# Fitting a helical minibinder to a Lactococcus PemK/MazF toxin

A phenylalanine on a loop, with an arginine beside it and a tyrosine close by, marks this site on a Lactococcus toxin of the type II toxin-antitoxin PemK/MazF family. The binder is a helical protein of 76 residues. All structures and outcomes described here are computed from models of the interface, and none is measured.

Target sequence: MEEFDIIVAKVPFENSEDYKWRPVFILSVNSRAVKFLRITTKFATKSEYMQSKYFEIIDYIEAGLNRQSWIDTFRAYPLDDENFKIHVLGKLTERDFERFITFLSDTDFLLK

Starting binder: NEDEKEKFRALLEKAFDEILAEILAEYNVDNFDYYREELESTVEELIKYYVSKGTEDSYQIFVNDLKDLIEDLLEA

Predicted complex (target, then binder):
């Protein structure tokens, strides 16, 4: 697992032993904890402001995703359970990665 | 005017606390301070945006956005 990988992780549900499989985008692996952004297909029902924080993955098939997807840049999440099973799906294409870096700069992305 | 904006900001800040507590109770989560701290900077940006925008429906849209943020955090 590397920085900027798109993975599927089994993420624990708060206060539960149940886990959910979710695609996520890896921001950092060299910090004290792995940080990720959520990937979602829920865009059209979001407010105008919320939509402004969602980055569209244009080449989603090439990135390993099976449908139109967005990176939710509202906040980063720690991946803090060492028992999580992960599966690498792929990476953003070069053009989408360049678009992503520009998007983060334009939206004054806040890393938590 | 600036007085109306400050009153609206206070309204949104109160809504943050109330709605967070309400949703955490619905999820049977007992850690209000942790989640408030995790969301504070993000919600501050959201409040700043809707105070500046100041349209008739800004309160309701803020509430909807806030619920989305809280539920996304609980599902992470």
């Amino acid at each position: 697992m590397e920085e900027f990988d798109i993975i599927v992780a089994k993420v624990p549900f708060e206060n539960s032993e149940d886990y959910k499989w979710r695609p996520v985008f890896i921001l950092s692996v060299n910090s004290r904890a792995v940080k990720f952004l959520r990937i979602t297909t829920k865009f059209a029902t979001k407010s105008e402001y919320m939509q402004s924080k969602y980055f569209e993955i244009i080449d989603y098939i090439e990135a390993g995703l099976n449908r139109q997807s967005w990176i939710d840049t509202f906040r980063a999440y720690p991946l803090d359970d060492e028992n999580f099973k992960i599966h690498v799906l792929g990476k953003l294409t070069e053009r989408d990665f360049e678009r992503f870096i520009t998007f983060l700069s334009d939206t004054d992305f806040l890393l938590k | 005017n600036e007085d109306e904006k400050e009153k609206f900001r206070a309204l949104l800040e109160k809504a943050f606390d109330e709605i967070l507590a309400e949703i955490l109770a619905e999820y049977n989560v007992d850690n209000f301070d942790y989640y408030r701290e995790e969301l504070e900077s993000t919600v501050e940006e959201l409040i700043k945006y809707y105070v500046s925008k100041g349209t008739e429906d800004s309160y309701q849209i803020f509430v909807n956005d806030l619920k989305d943020l809280i539920e996304d955090l609980l599902e992470a």

On the binder's second helix, Thr42 rests on that phenylalanine, target Phe74, while Glu38 pairs with target Arg75, and Leu46 and Tyr49 lie against the target's own Tyr49. The third helix brings Asp65 to target Ser47 and Met50, Asp68 to target Lys46, and Asp72 to target Arg38.

Each variant is made from the incumbent, the best design so far, and compared with it. Its mutations are carried forward only if it comes out ahead.

## The binder's tip and the acidic face of its helices

Tyr49His + Ala76Leu comes out ahead in the prediction and becomes the incumbent. Histidine keeps the contact that the binder's tyrosine made with target Tyr49. At the binder's C-terminal tip, alanine packed only against target Tyr77, whereas leucine also reaches target Arg38. The longer nonpolar side chain plausibly buries more surface, although the two mutations cannot be credited separately.

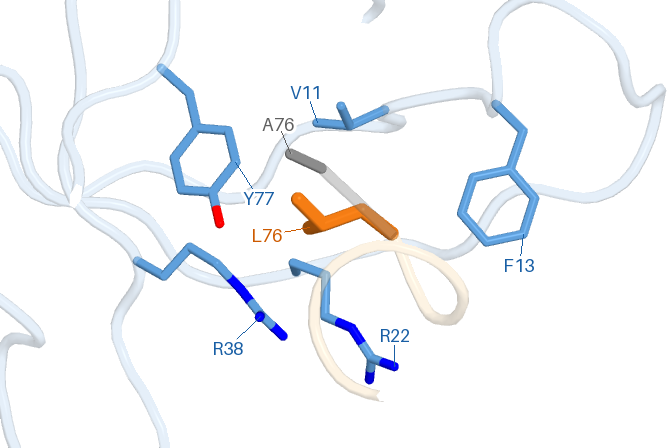
Ala76Leu near target Val11, Arg38 and Tyr77, with the old side chain in gray, the new one in orange and target residues in blue. Only one of the repeated predictions is pictured each time, with dashes for its possible hydrogen bonds; the text goes by what most predictions agree on, which may be fewer bonds.

Asp65Ala + Asp72Asn falls far behind in the prediction. In the incumbent, binder Asp65 hydrogen-bonds to target Ser47 and lies against Met50. Binder Asp72 has a backbone hydrogen bond with target Arg38 and, in this model, a salt bridge to target Lys46. The variant cannot be placed reliably on the target, so the loss of these carboxylates is a likely cause, with neither singled out.

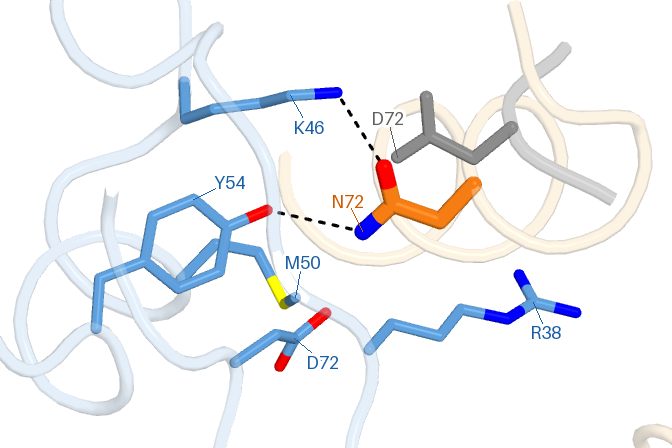
Binder Asp72Asn among target Arg38, Lys46 and Asp72.

With Glu38Ala + Leu46Tyr, the design comes out behind. Alanine cannot reproduce the salt bridge from binder Glu38 to target Arg75, and tyrosine puts a bulky ring where leucine fitted against target Tyr49. Either could hurt, but the modelled complex is too uncertain to show the new contacts.

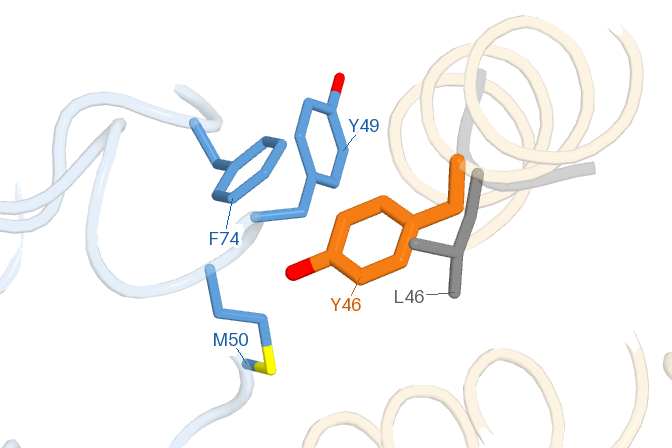
Leu46Tyr beside target Tyr49, Met50 and Phe74.

Tyr34His + Asp72Gln also trails the incumbent, and its position on the target is unresolved. Binder Tyr34 has no consistent target contact, which directs suspicion toward position 72. Glutamine there is longer than aspartate and lacks the charge to pair with target Lys46 or Arg38.

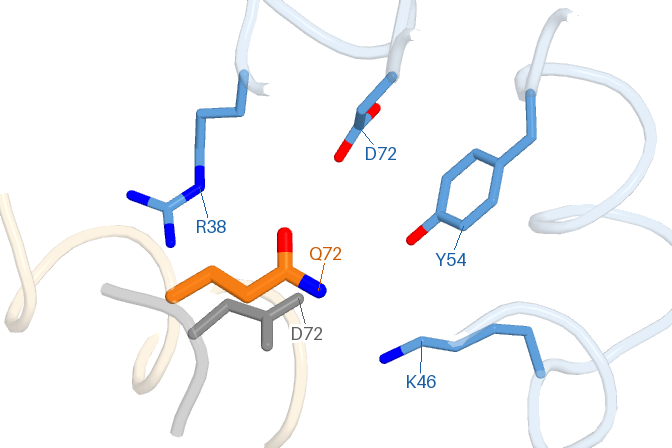
Binder Asp72Gln with target Arg38, Lys46, Tyr54 and Asp72.

## Charges around the rim

Ile61Met + Glu75Lys comes out about level in the prediction. Binder Ile61 only grazed target Ser47, but Glu75 formed salt bridges with target Arg22 and Lys42, and neither replacement holds a steady contact. Binder Asp72 also loses its backbone hydrogen bond, while Leu76 gains packing against target Val11 and Phe36. Either the lost interactions are worth little or the new packing offsets them. The incumbent stays.

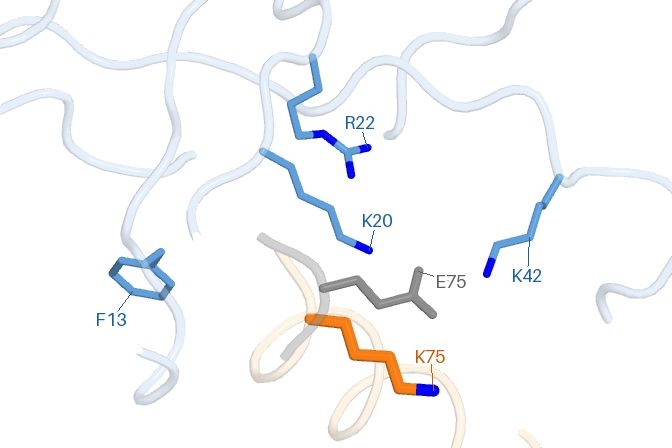
Glu75Lys near target Phe13, Lys20, Arg22 and Lys42.

Leu12Gly + Asn31Asp likewise ties with the incumbent. Position 12, in the binder's first helix, makes no lasting target contact as either residue. The new aspartate, in a binder loop, sits near target Glu14, and binder Asp72 again loses its backbone hydrogen bond. Like charges repel, but water may screen this pair enough to hide any cost.

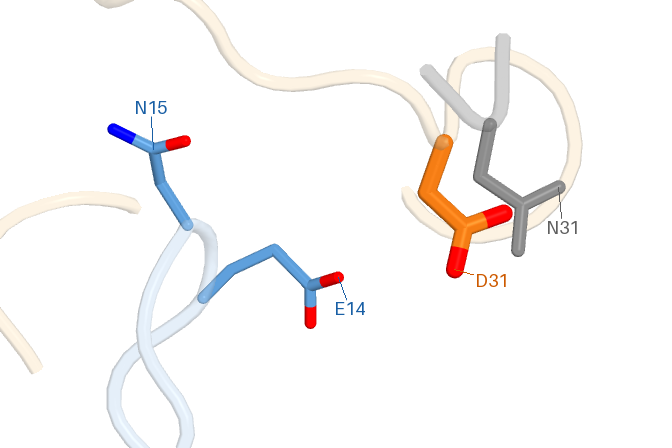
Asn31Asp beside target Glu14 and Asn15.

Tyr34Ser + Asp68Ala lands neither ahead nor behind. Binder position 34 remains disengaged, and alanine at 68 removes the salt bridge to target Lys46. Other contacts shift: binder Tyr50 hydrogen-bonds to target Ser47, binder Leu69 leaves target Phe74, and binder Asp72 gives up its backbone bond, moves away from the target's Asp72 and pairs with target Lys42. The Asp68 bridge appears dispensable when its surroundings can adjust.

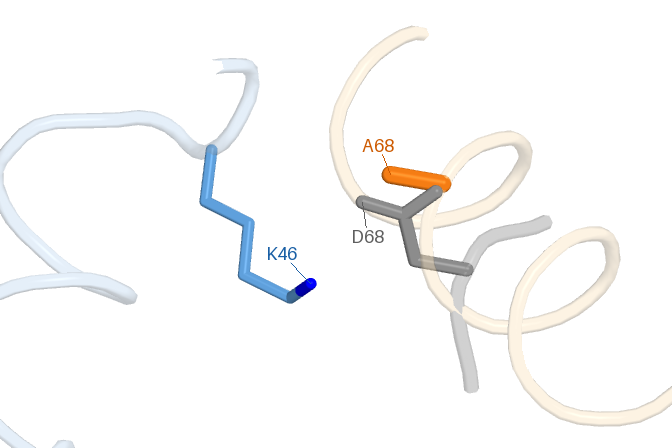
Asp68Ala opposite target Lys46.

Glu38Gln + Val63Lys moves ahead in the prediction, and both mutations are carried forward. Glutamine keeps the backbone hydrogen bond with target Arg75 but gives up the salt bridge, while binder position 63 has no regular partner on the target before or after. Binder Asp72 loses its backbone bond to target Arg38, and Glu75 its salt bridge to target Arg22. These contacts do not explain the gain. They do suggest that position 38 needs no negative charge, so lost charge alone is a poor explanation for the earlier Glu38Ala + Leu46Tyr result.

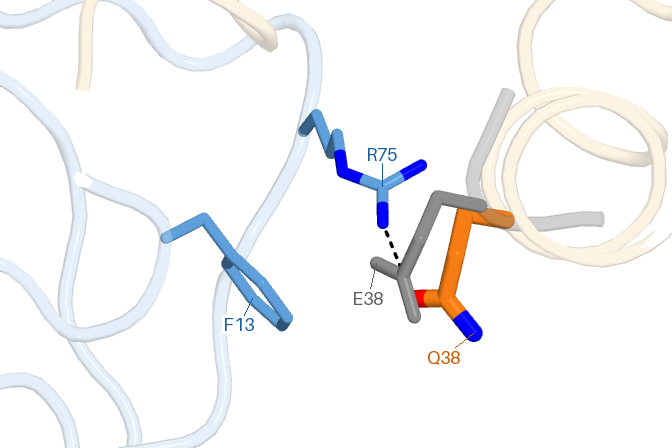
Glu38Gln with target Phe13 and Arg75.

## The third helix and its neighbors

Thr42His + Asp65Ile comes out far behind the new incumbent, with no dependable model of the complex. Histidine puts a ring where the smaller threonine met target Phe74, and the isoleucine side chain cannot accept the hydrogen bond that Asp65 takes from target Ser47. Crowding and a lost polar contact are both possible causes.

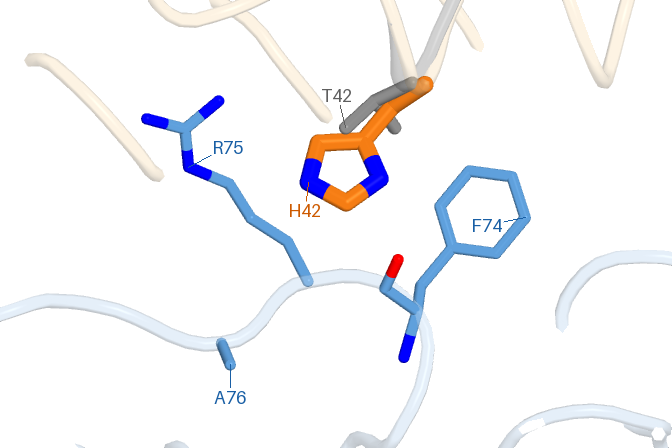
Thr42His, laid onto the earlier design's pose, beside target Phe74, Arg75 and Ala76.

The prediction puts Asp65Asn + Leu76Val far behind as well. Asparagine preserves the shape of Asp65 but removes its charge beside target Ser47. Valine has less reach than Leu76, which in the incumbent spans target Val11, Arg38 and Tyr77. Both mutations look conservative, yet together they leave the binder without a trustworthy placement.

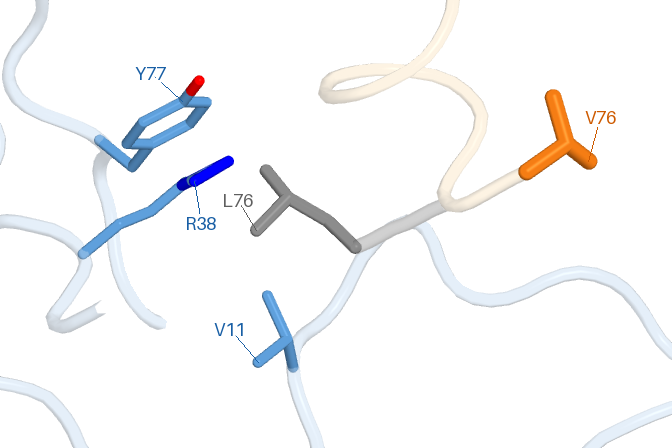
Leu76Val, superimposed on the earlier design's pose, with target Val11, Arg38 and Tyr77.

Asp72Leu + Leu76Ala drops far behind in the prediction. In the incumbent, binder Asp72 both leans on target Arg38 and forms a salt bridge with it, despite the target's Asp72 nearby. Leucine would remove that repulsion but also the salt bridge, and alanine shortens the tip. The new contacts cannot be read with confidence, but both mutations plausibly loosen the fit around target Arg38.

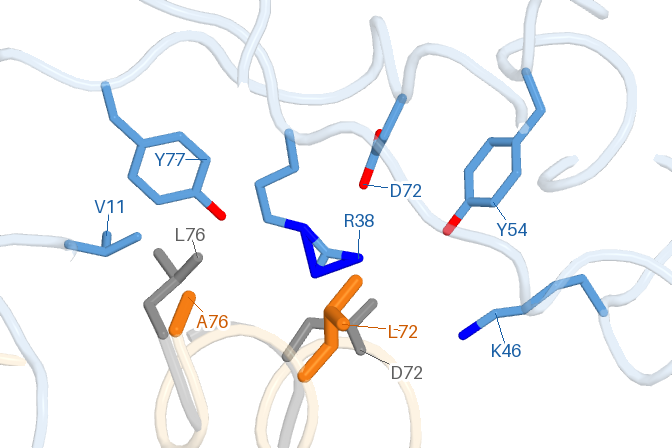
Asp72Leu + Leu76Ala, laid onto the earlier design's pose, near target Val11, Arg38, Lys46, Asp72 and Tyr77.

Leu39Gln + Glu75Phe runs about even with the incumbent and is not kept. Either residue at binder position 39 only brushes target Arg75. Phenylalanine at 75 exchanges a backbone hydrogen bond with target Arg22 for packing against target Phe13. Acidic, basic and aromatic residues have now fared similarly there, which suggests a permissive position.

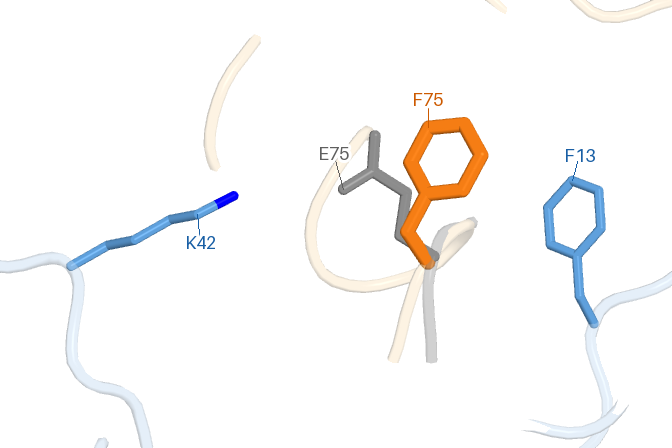
Glu75Phe beside target Phe13 and Lys42.

Asp65Pro + Asp68Tyr lags by a wide margin and yields no reliable arrangement of the two proteins. The mutations remove the side chains that engage target Ser47 and Lys46, and proline tends to disrupt a helix. Because the Asp68Ala variant held level, position 65 is the stronger suspect, although tyrosine's bulk may contribute.

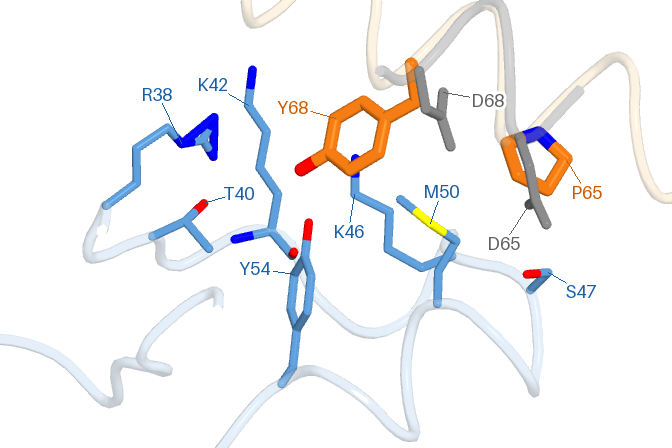
Asp65Pro + Asp68Tyr, overlaid on the earlier design's pose, with target Lys46, Ser47 and Met50.

Tyr50Arg + Leu76Ala comes out far behind in the prediction. Binder Tyr50 makes only glancing contact with target Ser47 and Tyr49, whereas alanine is unlikely to cover what Leu76 does on target Val11, Arg38 and Tyr77. The variant's placement is uncertain. The starting design formed a modelled interface with alanine at the tip, so the arginine may well share the blame.

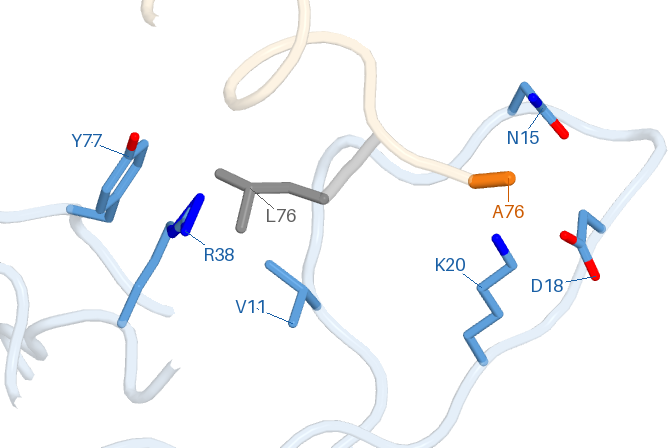
Leu76Ala, laid onto the earlier design's pose, near target Val11, Arg38 and Tyr77.

## Around the target's aromatic residues

Phe8Leu + Thr42Asn comes out far ahead in the prediction and takes over as the incumbent. Threonine simply rested on target Phe74. Asparagine keeps that contact, hydrogen-bonds to the Phe74 backbone, and both packs against and hydrogen-bonds to target Arg75. Its compact amide can donate and accept hydrogen bonds, which suits a loop with available backbone groups.

One helical turn away, binder Glu45 now hydrogen-bonds to target Tyr49, pairs with target Lys53 and touches target Phe74, while binder Leu69 leaves target Met50. This new polar network is the likeliest source of the gain. Binder position 8 has no steady contact in either form, but an indirect effect through helix packing cannot be excluded.

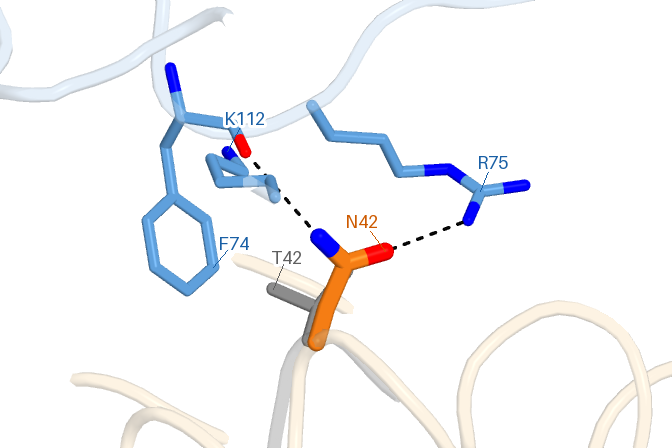
Thr42Asn with target Phe74, Arg75 and Lys112.

Asn28Phe + Tyr50Thr ends up far behind. Binder Asn28 only skimmed target Asn15, as Tyr50 did target Ser47 and Tyr49, and neither replacement settles against the target. Elsewhere, binder Asp72 switches its salt bridge from target Arg38 to Lys46, which loses its pairing with binder Asp68. The direct contacts hardly explain so large a setback. Both variants that replace Tyr50 fare badly, so its ring may support the binder's own structure, though neither isolates it.

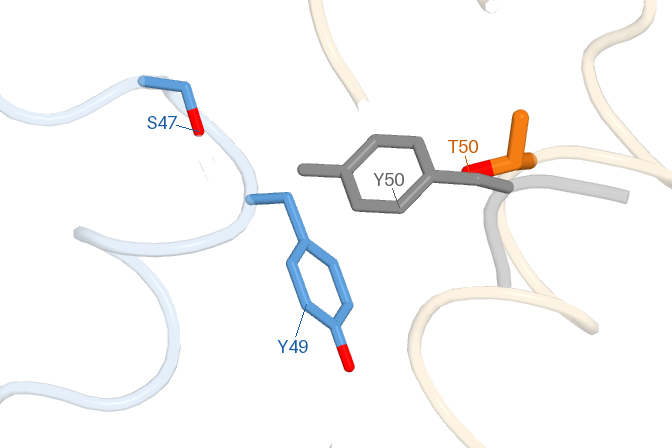
Tyr50Thr beside target Ser47 and Tyr49.

Glu45Asp + Leu76Glu comes out behind in the prediction. The shorter aspartate still touches target Phe74 and finds target Lys112, but loses the bonds to target Tyr49 and Lys53. Glutamate at the tip retains target Tyr77 while losing Phe36 and Arg38, and binder Asp72 loses its salt bridge to that arginine. Reach seems to matter at position 45 and nonpolar bulk at 76, though their shares cannot be separated.

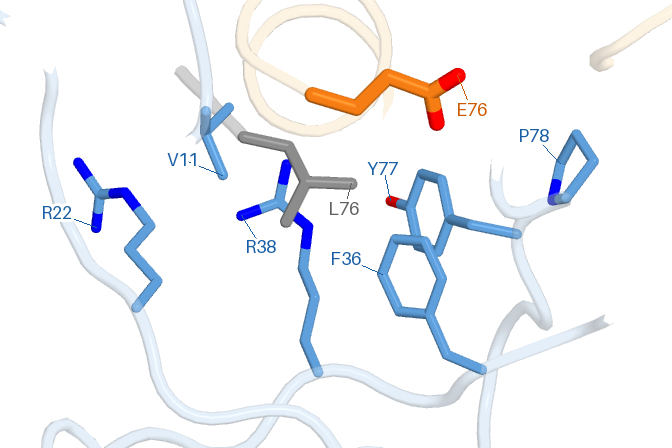
Leu76Glu among target Val11, Phe36, Arg38 and Tyr77.

## The interface as a whole

The best design overall carries Phe8Leu + Glu38Gln + Thr42Asn + Tyr49His + Val63Lys + Ala76Leu. It comes out far ahead of the starting binder in the prediction, with a confidently modelled interface.

Final binder: NEDEKEKLRALLEKAFDEILAEILAEYNVDNFDYYREQLESNVEELIKHYVSKGTEDSYQIFKNDLKDLIEDLLEL

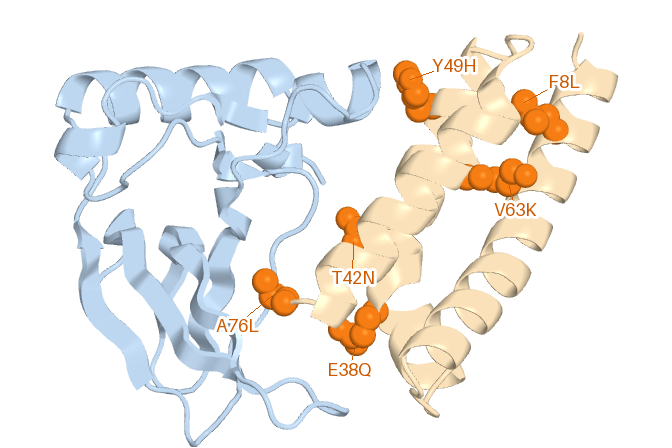
The final complex, with the target in pale blue, the binder in pale orange and side chains that differ from the start as orange spheres.

Because mutations came in pairs, preferences at single positions remain inferences. On the binder's second helix, the predictions favor a small amide at 42 to bond with target Phe74 and Arg75, and a glutamate at 45 long enough to reach target Tyr49 and Lys53. Binder Leu46 and His49 cover target Tyr49, and neutral Gln38 suffices beside target Arg75.

On the third helix and tip, they favor aspartate at 65 against target Ser47 and Met50, aspartate at 72 beside target Arg38, and leucine at 76 across target Phe36, Arg38 and Tyr77. Binder Leu69 and Leu73, never varied, add nonpolar contact with target Phe74 and Tyr77, respectively. The salt bridges from binder positions 38, 68 and 75 appear optional.

The predictions argue against replacing binder Asp65 or Asp72, even with an amide, and against shrinking or charging Leu76. They also counsel keeping binder Tyr50, however little of the target it touches.